# Nanobody design against the CbiX protein of Kyrpidia

The target is the cobalamin (vitamin B12) biosynthesis protein CbiX from Kyrpidia.

Target sequence: MAGTAVLLIGHGSQLQTAAEDMYRVMDDLKRSGRWDIVEAAFLEITPPSIPEGIERCINQGAGRVVIVPYFLHLGKHVLRDLPRIIEEAGRRHPGIQIGLGGHLGYDPRLALIVEERAEQALAAMDTAVG

Starting nanobody, numbered sequentially along the chain: QVQLQESGGGLVQAGGSLRLSCAASGNFLFIVRAGWYRQAPGKERELVAGIDFEGETRYADSVKGRFTISRDNAKNTVYLQMNSLKPEDTAVYYCAVVVLLRDSDDVKLLYWGQGTQVTVSS

Modelled complex:
Amino acid sequence: MAGTAVLLIGHGSQLQTAAEDMYRVMDDLKRSGRWDIVEAAFLEITPPSIPEGIERCINQGAGRVVIVPYFLHLGKHVLRDLPRIIEEAGRRHPGIQIGLGGHLGYDPRLALIVEERAEQALAAMDTAVG
Amino acid sequence: QVQLQESGGGLVQAGGSLRLSCAASGNFLFIVRAGWYRQAPGKERELVAGIDFEGETRYADSVKGRFTISRDNAKNTVYLQMNSLKPEDTAVYYCAVVVLLRDSDDVKLLYWGQGTQVTVSS
């Protein structure tokens, strides 16, 4: 039975450190041991492209690829492009199951993160008054 | 699950017409994007026509002006009207759909039909 891959999608950037947080999340997923294959890909600029990322998953033995956009929100072009990209990948690799998960979006855990970040900044502001 | 039922293929003489249908059924909200593909013996599967949820269409150069893709969202069915058929249109035609799953948080999955033979005789 072929394995399951999770492909995290970033935006891509000329700034080479821009994807650092996504790579840390990817490392956490790998350490969990729940996923056979974990890879990253980008919409633009930064390699690999999404088609290349899917290829990497398949070349590692994936029979199923689940794509998860690492964004808080999706633009109109991304909403149009991702379904088209997975359709084309399916054409190239018949027999591979490909799915697109929801982007990060809303989760009550995000509100807790925001509150924590605000409190940390406020504490630093209070200390600097001196 | 989701199932695709393709129909409308067959044997036709050059210059004739056929209309392919691909009906999707199962536990999903709607078809996000669909396409018709074809594969002739010894060749790779190629896109013939595609249509997204907003109705935007794309066509292979070889079928522009002769083929029309359309969709009926109420019936969850995608159509390919094929006019002025030529022997080089002979292939197995496959529908592909990307659906938004019901009771999911924005999960979309790709499904393929089993294929329907189109044969155009000279």

All structures and binding effects here are model predictions, and experiments might show something different.

## Mutant 1

Problem: The binder's K108, in CDR3, rests against target L100 and shares a backbone hydrogen bond with it. What follows from replacing K with R at position 108?

Solution: The modelled interaction gets weaker, so the starting design remains the current lead. R108 keeps the positive charge and the same contacts, which leaves the loss unexplained.

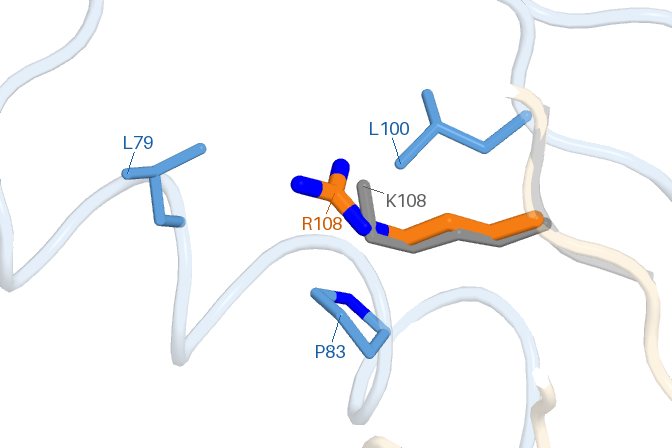
K to R at position 108 near target L79, P83 and L100, with the old side chain gray, the new one orange and the target's residues blue. Dashes in these pictures mark polar contacts in a single prediction; the discussion ignores those that don't recur across predictions.

## Mutant 2

Problem: In the binder's CDR1, R33 lies against target P83, R84 and E87, forming a salt bridge with E87, which A34 only grazes. D52 in CDR2 brushes target R80, and V98 in CDR3 contacts target I86. What happens with R to T at position 33, A to V at 34, D to N at 52 and V to A at 98?

Solution: The modelled interaction gets much weaker, and the set is dropped. The binder can no longer be placed reliably. Losing the salt bridge is a plausible cause, but no single replacement can be blamed.

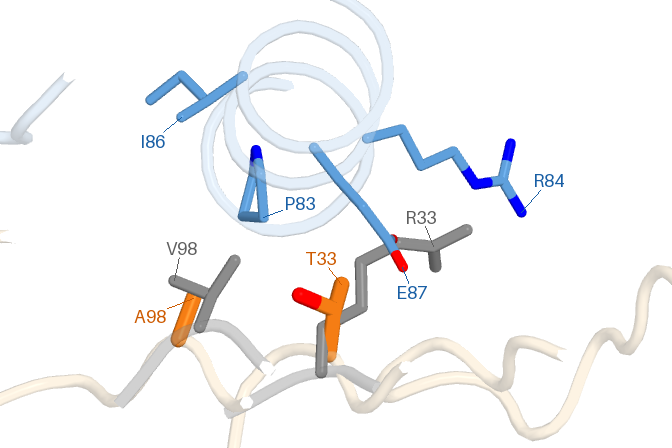
R to T at position 33 and V to A at 98, with target P83, R84, I86 and E87.

## Mutant 3

Problem: The binder's D106, in CDR3, sits against target G102. What does D to N at position 106 do?

Solution: The modelled interaction stays about the same, and the current lead stands. N106 only skims target L74 and the stretch from L100 to H103. The negative charge appears to matter little here.

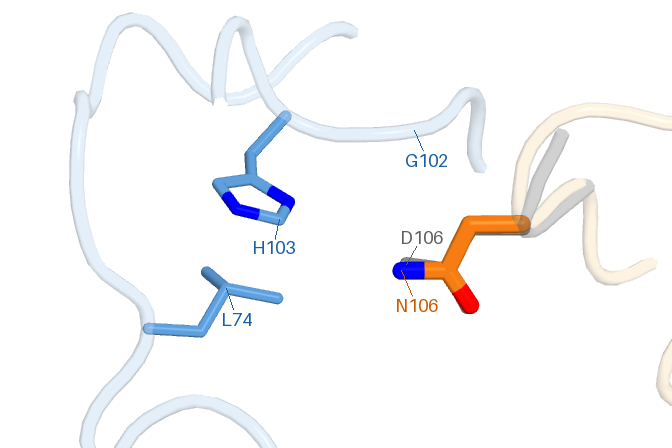
D to N at position 106, with target L74, G102 and H103.

## Mutant 4

Problem: The binder's D105, also in CDR3, makes only faint contact with target G102. How does D to P at position 105 fare?

Solution: The modelled interaction gets stronger, and this mutant becomes the current lead. P105 has no lasting contact with the target, but binder R45 now reaches target P94 and binder K108 reaches P83. Proline restricts the backbone, so it may hold the loop in a helpful shape.

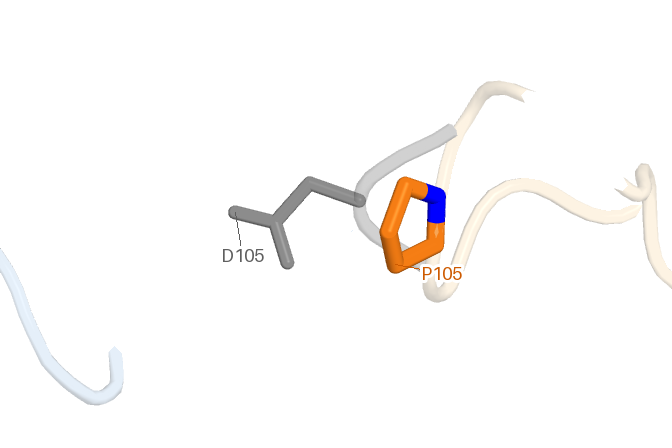
D to P at position 105, with no target residue near enough to draw.

## Mutant 5

Problem: The binder's G35, in CDR1, just brushes target E87. What is the effect of G to V at position 35?

Solution: The result is a weaker modelled interaction, and glycine stays. V35 presses on E87, binder E54 gains a salt bridge with target K76, and binder V98 meets P83. However, the contacts gained in mutant 4 disappear. A branched side chain beside E87 may nudge the binder into a poorer fit.

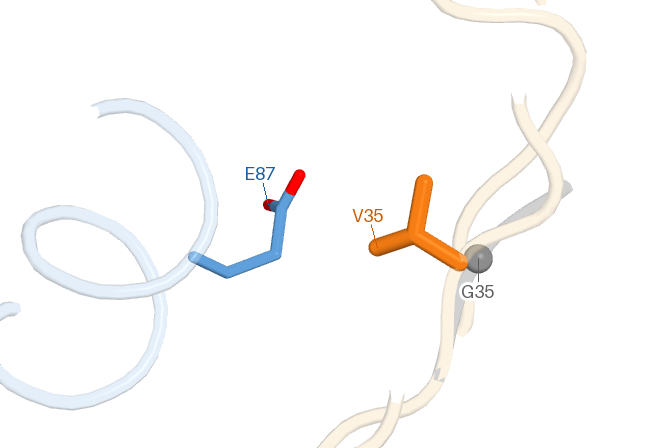
G to V at position 35, with target E87.

## Mutant 6

Problem: In the current lead, R33 lies against target P83 and R84 and pairs with E87. In CDR3, V107 skims target L100 and G101, L109 skims target I98 and G99, and L110 rests on target I86 and E87 while sharing a backbone hydrogen bond with I98. What comes of R to W at position 33, V to N at 107, L to T at 109 and L to Y at 110?

Solution: The modelled interaction gets far weaker, and none of these is kept. No dependable binding arrangement emerges. The salt bridge and the hydrophobic run in CDR3 change together, so their effects cannot be separated.

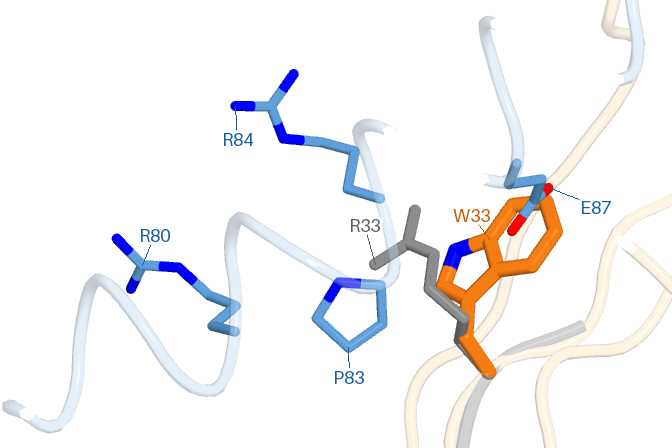
R to W at position 33, laid onto the earlier design's pose, with target R80, P83, R84 and E87.

## Mutant 7

Problem: The binder's L110 contacts target I86 and E87, and its backbone bonds to target I98. What does L to A at position 110 do alone?

Solution: The modelled interaction weakens sharply, so leucine stays. The binder's placement becomes uncertain. Alanine can still make backbone hydrogen bonds, which suggests that leucine's side chain is needed to fill the space beside I86.

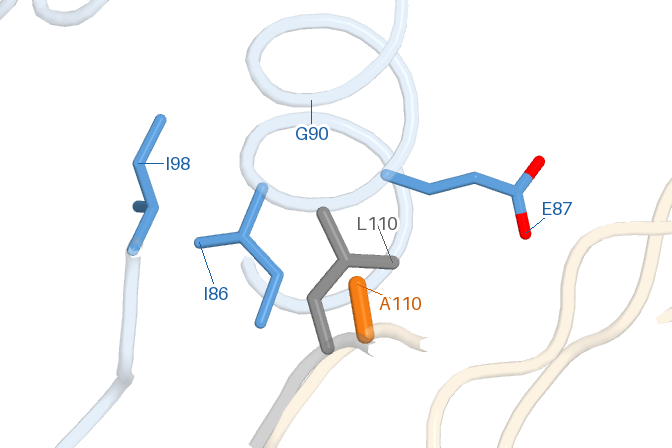
L to A at position 110, with target I86, E87, G90 and I98.

## Mutant 8

Problem: The binder's R33 runs along target P83 and R84 and forms a salt bridge with E87. How does the design respond to R to I at position 33?

Solution: A much weaker modelled interaction results, and the current lead is unchanged. The complex has no trustworthy geometry. Isoleucine lacks arginine's reach and charge, so it probably leaves E87 without a key partner. The same loss could have contributed in mutants 2 and 6.

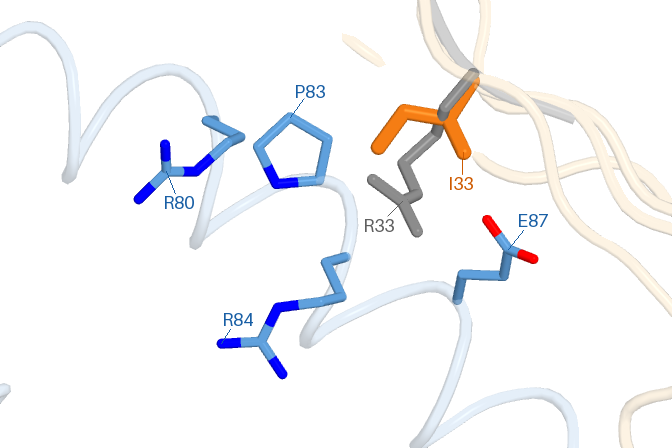
R to I at position 33, laid onto the earlier design's pose, with target R80, P83, R84 and E87.

## Mutant 9

Problem: The binder's L110 sits between target I86 and E87 on the helix and I98 on the strand. What about L to F at position 110?

Solution: The modelled interaction gets far weaker, and the replacement is discarded. The binder finds no settled position. Phenylalanine is hydrophobic too, but its larger, flat ring may not fit. With the alanine result, this suggests that size and shape both matter.

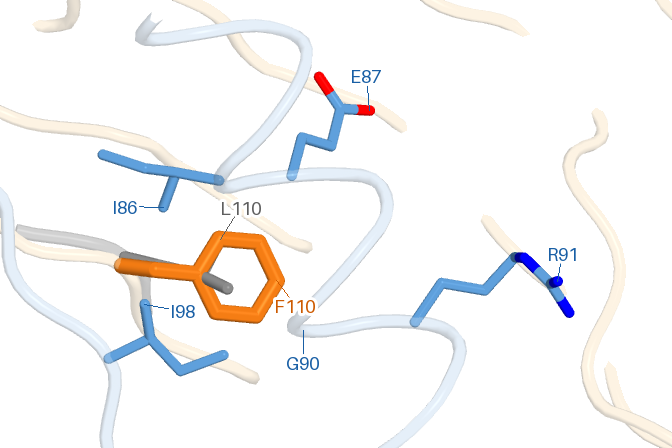
L to F at position 110, with target I86, E87, G90, R91 and I98.

## Mutant 10

Problem: The binder's E54, in CDR2, has no persistent target contact in the current lead. What happens with E to W at position 54?

Solution: The modelled interaction becomes much weaker, so glutamate stays. No reliable complex is predicted, and the old contacts do not explain why. Target K76 and R80 are nearby, so a negative charge may suit this region better than a bulky ring.

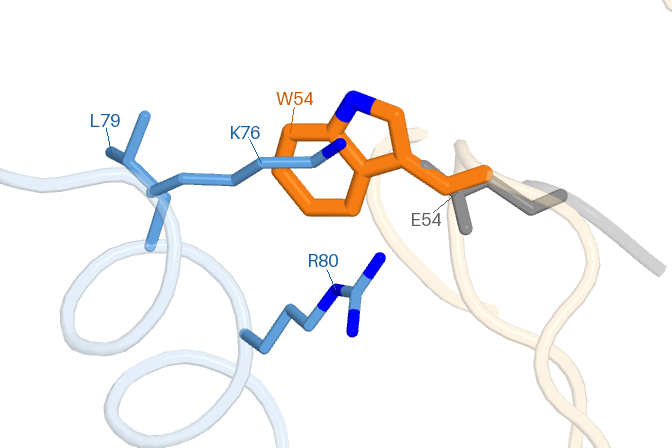
E to W at position 54, with target K76, L79 and R80.

## Mutant 11

Problem: The binder's L110 touches both the nonpolar I86 and the acidic E87 of the target, and bonds to the backbone of I98. What follows from L to R at position 110?

Solution: The modelled interaction gets far weaker, and the current lead holds. Where the binder sits is left in doubt. Although arginine could in principle pair with E87, its long, charged side chain probably fits poorly beside I86.

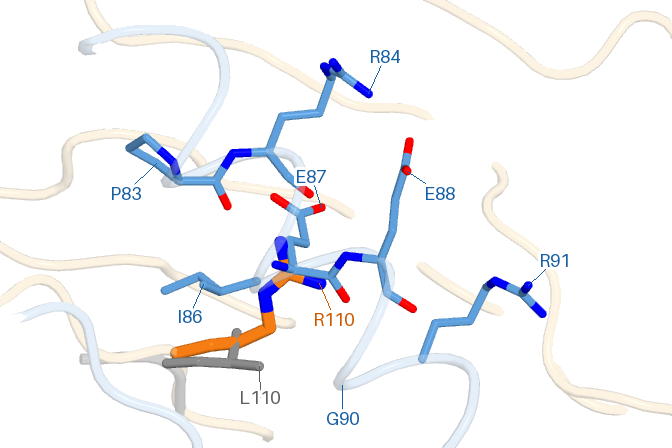
L to R at position 110, laid onto the earlier design's pose, with target P83, R84, I86, E87, E88, G90 and R91.

## Mutant 12

Problem: The binder's F30, in CDR1, has no lasting target contact. Its V98 rests on target I86, D106 skims target L100 to G102, and K108 contacts target P83 and L100, with a backbone hydrogen bond to the latter. What results from F to S at position 30, V to L at 98, D to G at 106 and K to M at 108?

Solution: The modelled interaction gets stronger, and all four replacements enter the current lead. S30 has no steady contact, G106 skims the same residues, and L98 lies on P83 instead of I86. M108 keeps its hold on L100 but leaves P83. Binder R45 no longer presses against R91, nor L110 against E87. Leucine and methionine may suit the nonpolar surface of P83 and L100, but none of the four can be credited alone.

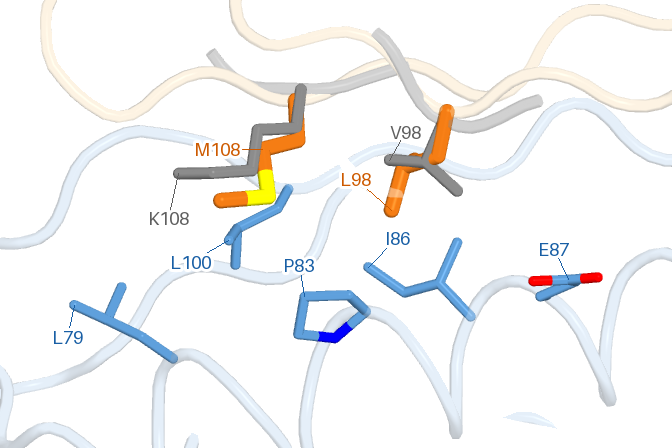
K to M at position 108 and V to L at 98, with target L79, P83, I86, E87 and L100.

## Mutant 13

Problem: The binder's V99, in CDR3, makes no regular contact with the target. What does V to A at position 99 do?

Solution: The modelled interaction is essentially unchanged, and valine is retained. A99 makes no regular contact either, so this side chain probably contributes little to the interface.

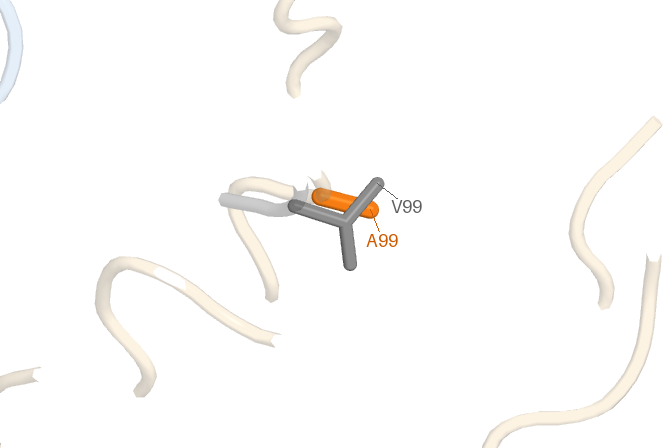
V to A at position 99, with no target residue near enough to draw.

## Mutant 14

Problem: In the current lead, L110 rests against target I86. How does L to D at position 110 fare?

Solution: The modelled interaction gets much weaker, and leucine remains. The binder cannot be positioned with any certainty. Aspartate probably gives up the hydrophobic fit while placing a negative charge near target E87.

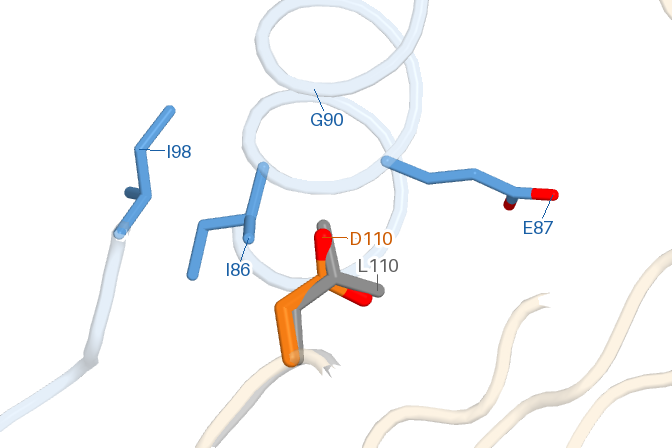
L to D at position 110, with target I86, E87, G90 and I98.

## Mutant 15

Problem: The binder's V32, in CDR1, lies against target P83. What is the effect of V to Y at position 32?

Solution: The modelled interaction gets stronger, making this mutant the current lead. Y32 keeps the P83 contact and adds a hydrogen bond to the backbone of target L79. Binder R33 also settles against E87, F53 meets target R80, and E54 forms a salt bridge with R80. Tyrosine's ring suits a proline surface and its hydroxyl reaches farther, which may help draw CDR2 toward the helix.

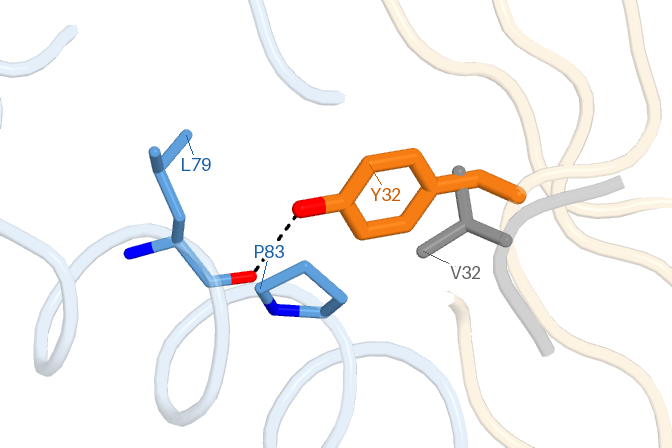
V to Y at position 32, with target L79 and P83.

## What this target wants from a binder

Mutant 15 is the best design overall, with a confidently predicted interface and a far stronger modelled interaction than the start. It carries Y32, P105 and the jointly introduced S30, L98, G106 and M108.

Final sequence: QVQLQESGGGLVQAGGSLRLSCAASGNFLSIYRAGWYRQAPGKERELVAGIDFEGETRYADSVKGRFTISRDNAKNTVYLQMNSLKPEDTAVYYCAVLVLLRDSPGVMLLYWGQGTQVTVSS

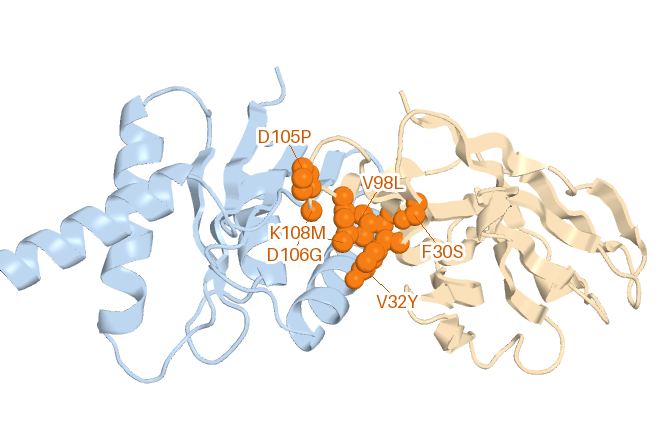
The final complex, with the target pale blue, the binder pale orange and the side chains that differ from the start as orange spheres.

Along the target's helix, the predictions favor arginine at binder position 33 to pair with E87, and tyrosine at 32 to cover P83 and bond to L79. L98 also covers P83, while F53 and the acidic E54 engage R80. The framework contributes through Y37 at E87 and R91, R45 at R91, and W112 at G90 and R91.

Along the target's strand, they favor backbone pairing of binder positions 108 and 110 with L100 and I98. Position 110 appears to need leucine against I86, since the smaller, aromatic and charged alternatives tried all give much weaker modelled interactions. Methionine is accommodated at 108, and proline at 105 seems to help indirectly.

The predictions argue against removing R33 or L110, adding bulk at 35, and placing tryptophan at 54 or arginine at 108. Positions 99 and 106 appear more tolerant.